# Shaping a minibinder for a methionine sulfoxide reductase

A tryptophan stands out among the loop residues of the binding site on peptide-methionine (R)-S-oxide reductase from Protostomia. The site also offers several arginines, other aromatic rings and a helix with a hydrophobic face.

Target sequence: MNILRLVAEERERKKQQSASPEFRKLEEAASGKDKGVCPIRMEKERLRKSLTPVEYYVTQERGTERPFSGKHLREKGDGLYTCVVCDNTLFRSDQKFDTMCGWPAFSDVIAQGKVTLSKDMSHGSQRIEVSCSQCNAHVGHVFDDGPKPAKIRYCVNSASLDFKKHSTV

The binder has 69 residues and meets the target with two helices.

Starting binder sequence: DRERIEELFRKAIGYYAYYYEYYNYYKRKLREPGYSPAMRRIFRRIAAYLKQYMRELEEVIEELDELLQ

Computed backbone of the complex, before any changes:
């Protein structure tokens, strides 16, 4: 079996597939602005002290945590997911859905303007990076293979998120 | 039925493609200068896990392909 040929064929099929209207809006937003300046040197040293090595790597160096390893992957409780760096609220638990891909998935953000979207060519294909709008921490990517009708999947790192259970609400 | 097996086949290929992209990304990171030995160990571990999951998915894809024969 030639798996890499099958991968190439699937990539070509997806390029020819029409994206949903909702995903096209995200693509347009992703091309709109240069990313801001990276956190200042003093702020990075503070973050190295307060974040775990994985949290720092993922949020500050645009890393991706190992699949199936994240602390929030199987979280089923009601609550809010916040940026691990700055506590900006990003997702609600009722926007979370199960996938087989090995990372937490959300069908939408909690509100417009909570994330920044930018083009990312670093993985061999065009992706849309998702970052926290408040502190620019890397969160993950958004894809067009989510649940109907919008077909939106925010594929995010547990290491970018804290979870606040509704018992605090 | 055949339609459901075809859907699972395409999904499994899609997951393999994501893992392959991340695997190549971390393989590139290992070639970049300036990372500490500790970070290089992390990159190697992530790449090794991705390779393992790709092998597991390849087996699933092969089984689904045989069902579609």
């Amino acid at each position: 079996m030639n798996i890499l040929r099958l991968v190439a064929e699937e990539r070509e099929r997806k390029k020819q597939q029409s994206a949903s209207p909702e995903f096209r809006k995200l693509e347009e937003a992703a091309s709109g602005k240069d990313k801001g300046v990276c956190p200042i040197r003093m702020e990075k040293e503070r973050l190295r002290k307060s974040l775990t090595p994985v949290e720092y790597y993922v949020t500050q160096e645009r890393g991706t945590e190992r699949p199936f390893s994240g602390k929030h992957l199987r979280e089923k409780g009601d609550g809010l997911y916040t940026c691990v760096v700055c506590d900006n609220t990003l997702f609600r638990s009722d926007q979370k859905f199960d996938t087989m891909c090995g990372w937490p998935a959300f069908s939408d953000v909690i509100a417009q303007g909570k994330v920044t979207l930018s083009k990312d060519m670093s993985h061999g294909s065009q992706r849309i990076e998702v970052s926290c709008s408040q502190c620019n921490a890397h969160v993950g990517h958004v894809f067009d293979d989510g649940p109907k009708p919008a077909k939106i999947r925010y594929c995010v790192n547990s290491a970018s998120l804290d979870f606040k259970k509704h018992s605090t609400v | 039925d055949r339609e459901r097996i075809e859907e699972l086949f395409r999904k499994a290929i899609g997951y393999y493609a994501y893992y392959y992209e991340y695997y190549n990304y971390y393989k590139r990171k290992l070639r970049e200068p300036g990372y500490s030995p500790a970070m290089r160990r992390i990159f190697r571990r992530i790449a090794a896990y991705l390779k393992q999951y790709m092998r597991e998915l390849e087996e699933v894809i092969e089984e689904l392909d045989e069902l579609l024969q």

All structures and effects on binding described here are computed by a structure prediction model, and none is measured in a laboratory. Each step makes replacements in the working design, meaning the best binder so far, and they carry forward only where stated.

## 1. What do Y15F, Y20L and E21D do in helix 1?

Prediction: The calculation has no real preference. The binder's Phe15 lies against target Met100 and Cys101 as tyrosine did, while Leu20 only grazes target Leu4. The shorter Asp21 keeps the salt bridges to target Arg11 and Arg127 but loses the hydrogen bond to Ser125. Preserving the ring at 15 and the charge at 21 may be enough here.

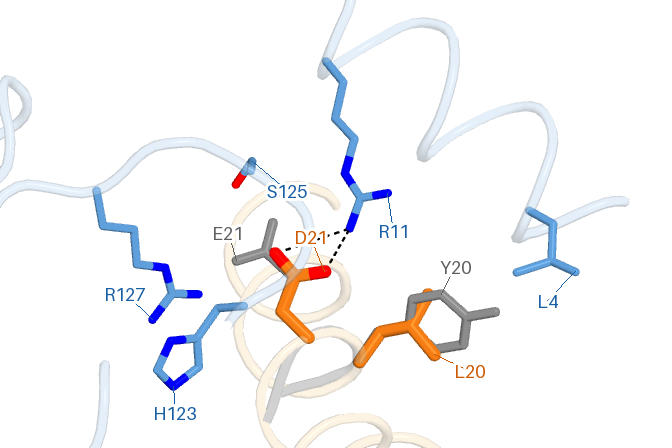
E21D and Y20L near target Leu4, Arg11 and Arg127, with old side chains gray, new ones orange and target residues blue. Dashes in these pictures mark polar contacts in a single prediction; the text counts only contacts that most of the models share.

## 2. How do Y25F, Y49G and Y53E fare together?

Prediction: They come out about level with the working design. In binder helix 1, Phe25 still rests on target His123. In helix 2, Gly49 gives up tyrosine's packing and hydrogen bond with target Arg66, while Glu53 takes over the contacts with target Pro67 and Phe68.

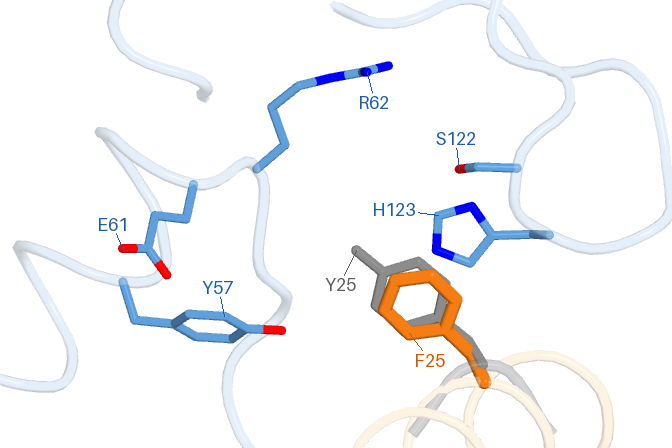
Y25F beside target Ser122 and His123.

## 3. What follows from I13H, Y49W and Y53M?

Prediction: The calculation disfavors them. The variant cannot be placed reliably, so its contacts are unknown. Binder Ile13 had nestled against Leu6, Val7 and Glu10 of the target's helix, a largely hydrophobic patch that may suit polar histidine poorly. The replaced tyrosines, facing target Arg66, Pro67 and Phe68, could also matter.

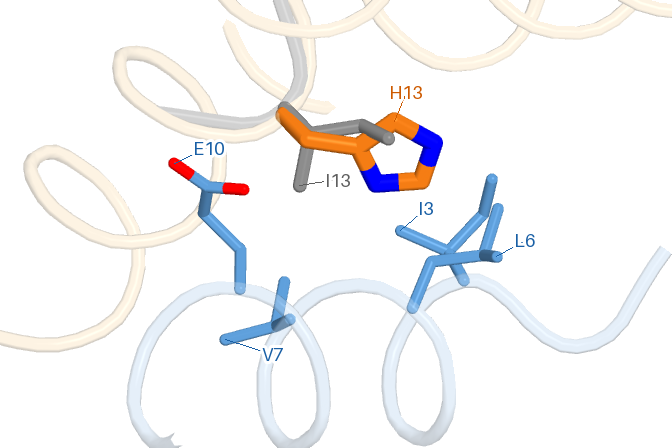
I13H laid onto the earlier design's pose, near target Leu6, Val7 and Glu10.

## 4. What is the effect of F9M, R10M and Y53R?

Prediction: This set is disfavored, and its binding mode is uncertain. Binder Phe9 had only brushed target Leu6, while Arg10 lay against target Arg13 despite their like charges. Met10 removes that charge pairing, but Arg53 adds a positive charge near the target loop bearing Arg66. Their separate effects are unresolved.

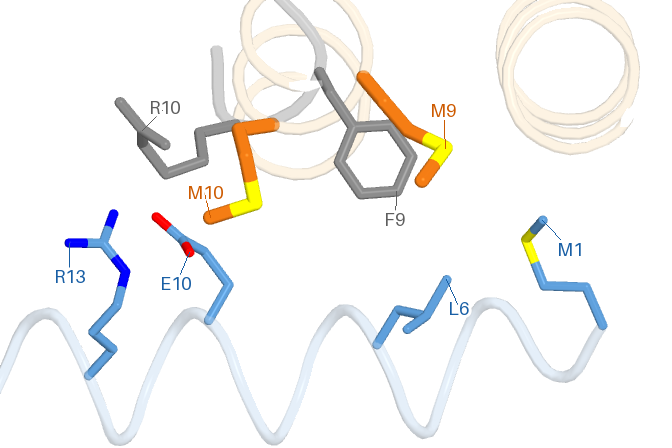
R10M and F9M near target Leu6, Glu10 and Arg13.

## 5. How does helix 1 respond to Y18D, E21Y and Y22R?

Prediction: The calculation disfavors the variant and finds no dependable placement. Binder Tyr18 had contacted target Phe143 and Asp145, and Tyr22 sat among target Thr64, Trp103, His123 and Arg127. Losing both rings and Glu21's salt bridges, while adding a positive charge near target Arg127, plausibly undermines this region.

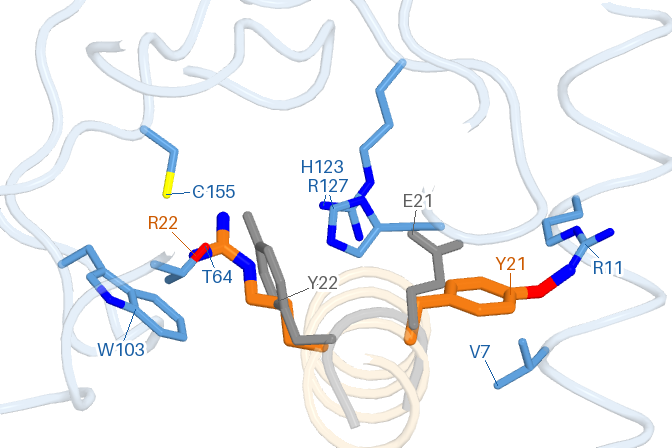
Y22R and E21Y near target Arg11, Trp103, His123 and Arg127.

## 6. What does Y18E do alone?

Prediction: It makes little difference. Binder Glu18 still touches target Phe143, and trades tyrosine's hydrogen bond to target Asp145 for a salt bridge with Arg153. One polar interaction appears to offset the other.

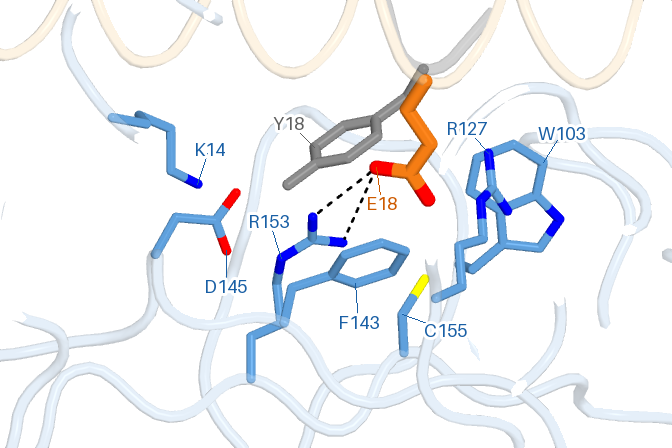
Y18E among target Phe143, Asp145 and Arg153.

## 7. What happens with Y25D, Y26F and R45Y?

Prediction: The combination is disfavored, with no trustworthy pose. Binder Tyr26 had hydrogen-bonded to target Tyr57 and the Thr64 backbone, which phenylalanine's side chain cannot do. Asp25 removes a ring from target Ser122 and His123. These losses may outweigh any relief from removing the binder's Arg45 near target Arg66.

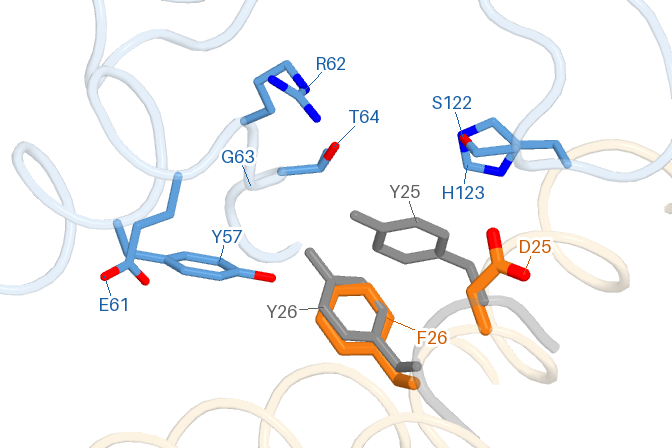
Y25D and Y26F near target Tyr57, Thr64, Ser122 and His123.

## 8. What does A17G change?

Prediction: It is strongly favored by the calculation and enters the working design. Binder Ala17, in helix 1, pressed its methyl group against target Val7, whereas glycine hardly touches Val7 or Arg11.

Other contacts shift too. Binder Tyr16 moves from target Val7 to Leu4, Tyr53 leaves target Pro67 and hydrogen-bonds to the Met100 backbone, and Tyr18 loses its bond to target Asp145. Glycine usually destabilizes a helix, but here the extra room may let the binder settle more comfortably.

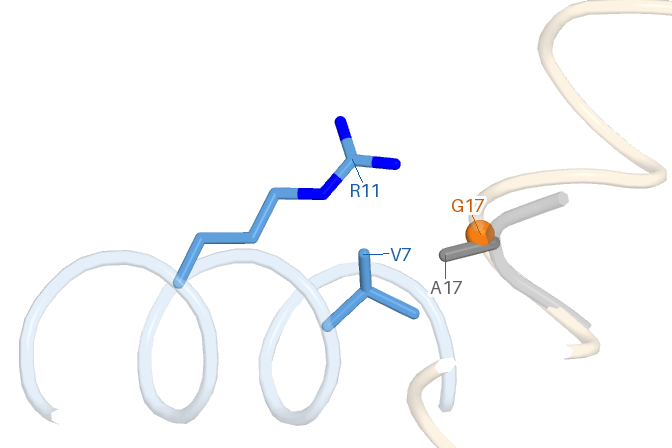
A17G opposite target Val7 and Arg11.

## 9. How do F9Y, Y15F, Y18E and Y53E fare?

Prediction: They are strongly disfavored. Binder Tyr9 and Phe15 keep much the same contacts as before. Glu18 pairs with target Arg153 but leaves Phe143, and Glu53 stays on target Phe68 without the bond to Met100. Binder Tyr16 also loses target Leu4, and Glu21 loses target His123. Scattered packing losses may add up, though no single replacement can be blamed.

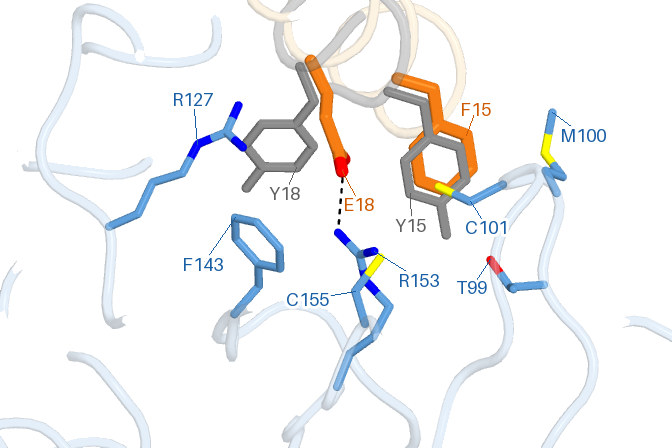
Y18E and Y15F near target Met100, Cys101, Phe143 and Arg153.

## 10. What does Y25F do by itself?

Prediction: The calculation is essentially indifferent. Binder Phe25 covers target Ser122 and His123 just as tyrosine does, suggesting that the hydroxyl adds little. The working design keeps Tyr25.

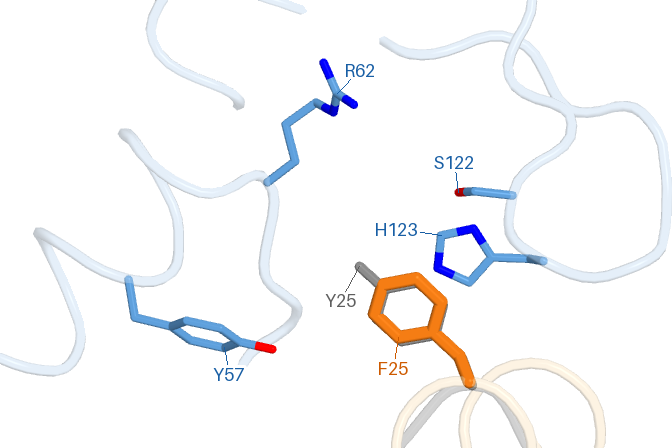
Y25F near target Tyr57, Ser122 and His123.

## 11. What comes of E21L, R45L, I61S and D65H?

Prediction: The calculation heavily disfavors them and cannot settle on a pose. Binder Leu21 cannot reproduce glutamate's salt bridges to target Arg11 and Arg127 or its hydrogen bond to Ser125. In helix 2, Ile61 had touched target Ile3, Asp65 touched target Met1, and Arg45 lay near target Arg66. Lost charge pairing and hydrophobic contact are both plausible causes.

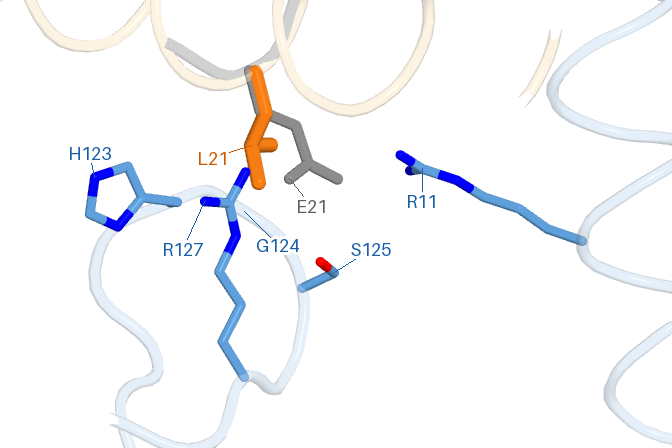
E21L laid onto the earlier design's pose, near target Arg11, Ser125 and Arg127.

## 12. How does helix 2 respond to Y49G and Y53E?

Prediction: The pair is favored and carries forward. Binder Gly49 surrenders tyrosine's hold on target Arg66. Glu53 loses the bond to target Met100 but lies against Pro67 as well as Phe68. Binder Leu50 now reaches target Trp103, and Tyr19 switches its hydrogen bond from the backbone of target Cys101 to that of Gly102.

Less bulk may help helix 2 fit these loops. The same pair brought no gain alongside Y25F in step 2, so its benefit may depend on Gly17.

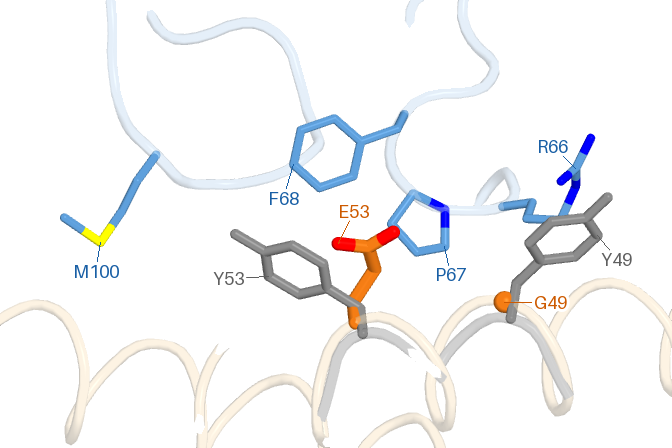
Y53E and Y49G near target Arg66, Pro67, Phe68 and Met100.

## 13. What is the effect of Y20E and M39V?

Prediction: The calculation disfavors this pair. Binder Tyr20 had rested on target Leu4, which Glu20 only skims. In helix 2, the short, branched Val39 loses methionine's contact with target Tyr57. Since Leu20 also loosened the Leu4 contact in step 1 without evident cost, the new charge or the shorter reach at 39 may matter more.

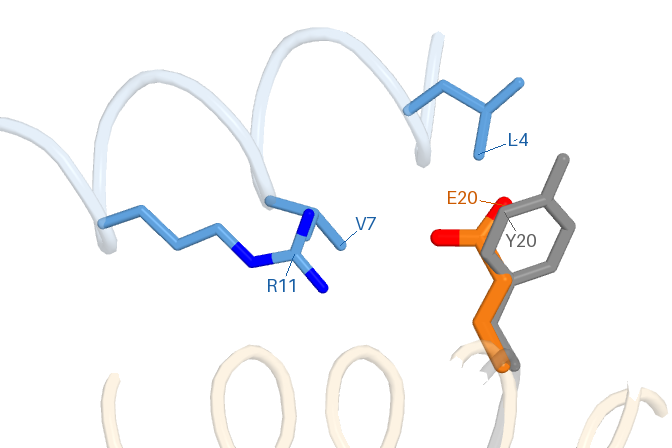
Y20E near target Leu4, Val7 and Arg11.

## 14. What do Y25F, I46V and I61V do together?

Prediction: They are favored, and all three join the working design. Each keeps its target partners: Ser122 and His123 for Phe25, Arg66 for Val46, and Met1 and Ile3 for Val61. Binder Tyr22 gains a hydrogen bond to target His141, and Ile42 meets target Tyr57. Y25F alone was neutral earlier, hinting that the smaller helix 2 side chains improve the fit, though neither is tested alone.

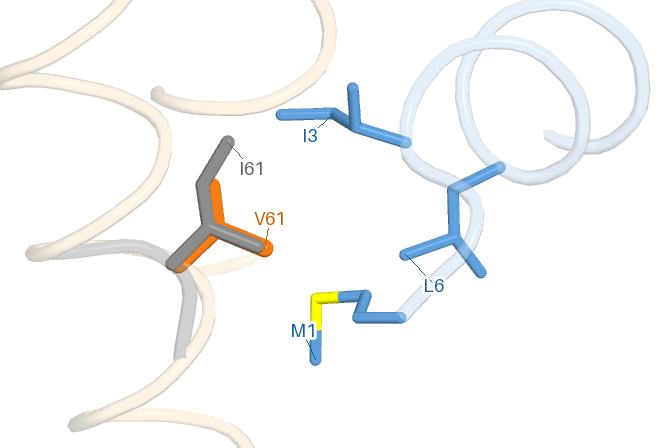
I61V beside target Met1, Ile3 and Leu6.

## 15. What follows from G14S, R45D, L50S and E58Q?

Prediction: The calculation favors the set, which is retained. Binder Asp45 lies against target Arg66 and hydrogen-bonds to it through its own backbone, where Arg45 made only slight contact. Removing a like charge may help, although the four effects cannot be separated.

Binder Ser14 brushes target Glu10, Gln58 stays on target Ile3, and Ser50 gives up leucine's packing with target Pro67 and Trp103. Binder Tyr19, Ile42 and Val46 gain target Pro67, Pro53 and Glu65, respectively, while Tyr22 loses its bond to target His141.

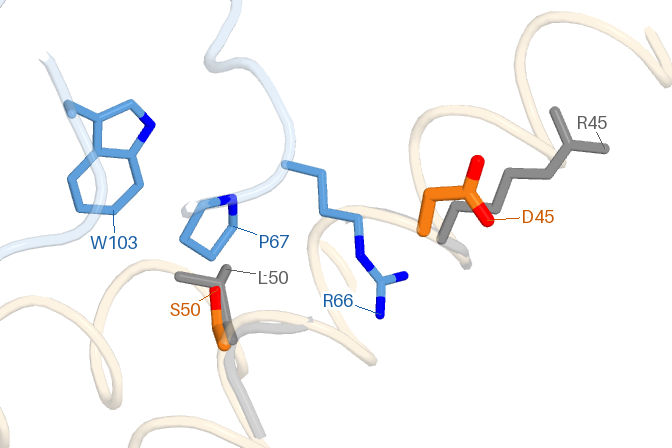
L50S and R45D near target Arg66, Pro67 and Trp103.

## 16. What does Y18E do in this working design?

Prediction: Here it is disfavored. Binder Glu18 keeps tyrosine's contact with target Phe143 and adds a salt bridge to Arg153, just as in step 6, where the change was neutral. The contacts do not explain the difference.

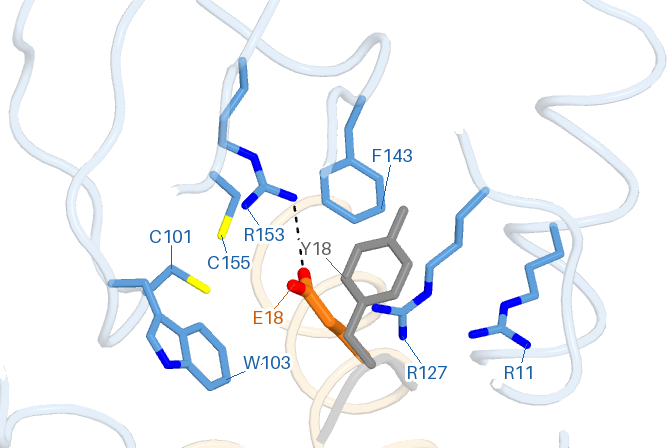
Y18E near target Trp103, Phe143 and Arg153.

## 17. What does F25G change?

Prediction: The replacement is disfavored by the calculation. Binder Phe25 leans on target His123, whereas glycine makes no lasting contact. Tyrosine and phenylalanine both serve here, so the ring seems useful. Glycine may also loosen helix 1.

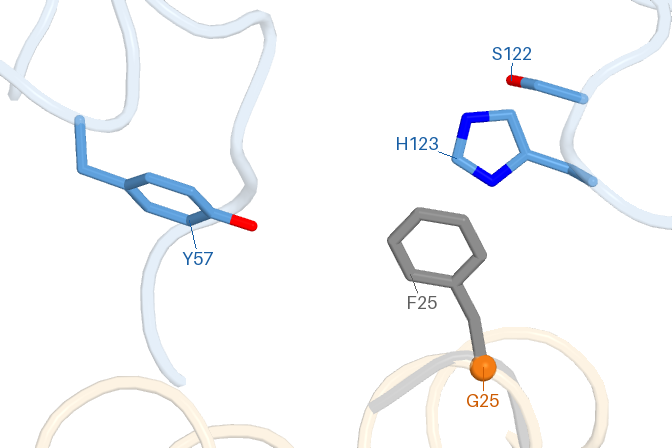
F25G near target Tyr57, Ser122 and His123.

## 18. How do Y18E, E21D and E53Y fare?

Prediction: The calculation disfavors them. Binder Glu18 exchanges target Phe143 for a salt bridge with Arg153. Asp21 holds target Arg11 but loses Arg127, His123 and Ser125. Tyr53 regains the bond to the target's Met100 backbone while leaving Pro67. Aspartate's shorter reach may contribute, but Y18E is already disfavored alone.

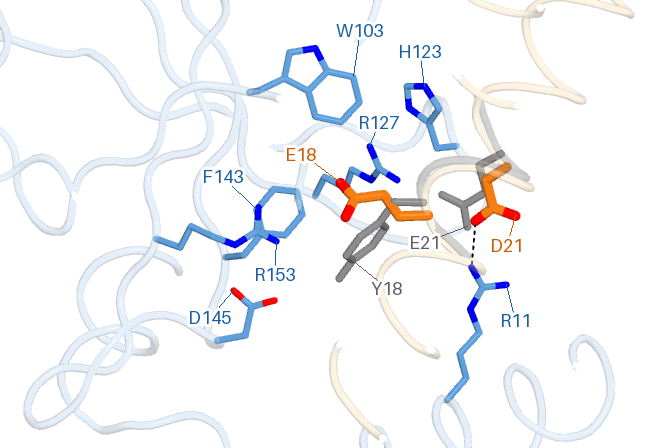
E21D and Y18E near target Arg11, Arg127, Phe143 and Arg153.

## What this target wants from a binder

The best design is the one from step 15, which the calculation strongly favors over the start and models with a confident interface. It carries G14S, A17G, Y25F, R45D, I46V, Y49G, L50S, Y53E, E58Q and I61V.

Final binder sequence: DRERIEELFRKAISYYGYYYEYYNFYKRKLREPGYSPAMRRIFRDVAAGSKQEMRELQEVVEELDELLQ

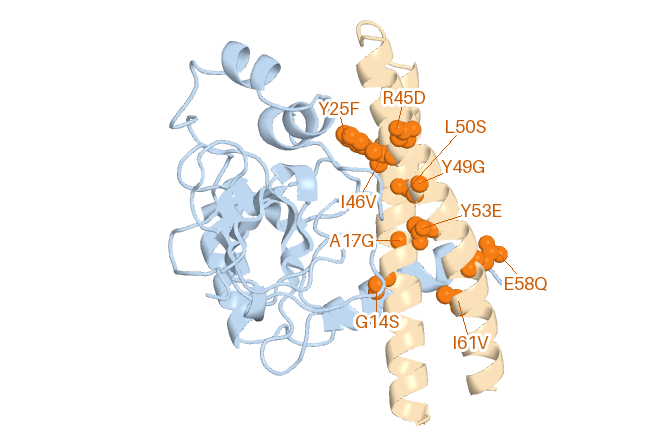
The whole final complex, with the target pale blue, the binder pale orange and side chains that differ from the start as orange spheres.

In helix 1, the predictions favor an aromatic face. Binder Tyr19 and Tyr22 meet target Trp103, Tyr18 covers target Phe143, Tyr26 hydrogen-bonds to target Tyr57 and Thr64, and a ring at 25 rests on target His123. Glu21 supplies an acid long enough to join target Arg11, Arg127 and Ser125. Facing the target's helix, the favored designs keep hydrophobic Ile13 and have glycine at 17, the only gain traced to a single replacement.

In helix 2, the predictions favor hydrophobic residues at 39, 42 and 43 around target Tyr57, and valine at 61 beside target Met1. Along the target loop from Glu65 to Phe68, they favor acids at 45 and 53 and smaller residues at 46, 49 and 50. The evidence for this helix comes from grouped replacements.

The predictions argue against glycine at 25 and, in the final setting, glutamate at 18, despite its added salt bridge. They also disfavor combinations that remove the acid at 21, put histidine at 13, replace the tyrosines at 22 or 26, or pair an acid at 20 with a shorter side chain at 39.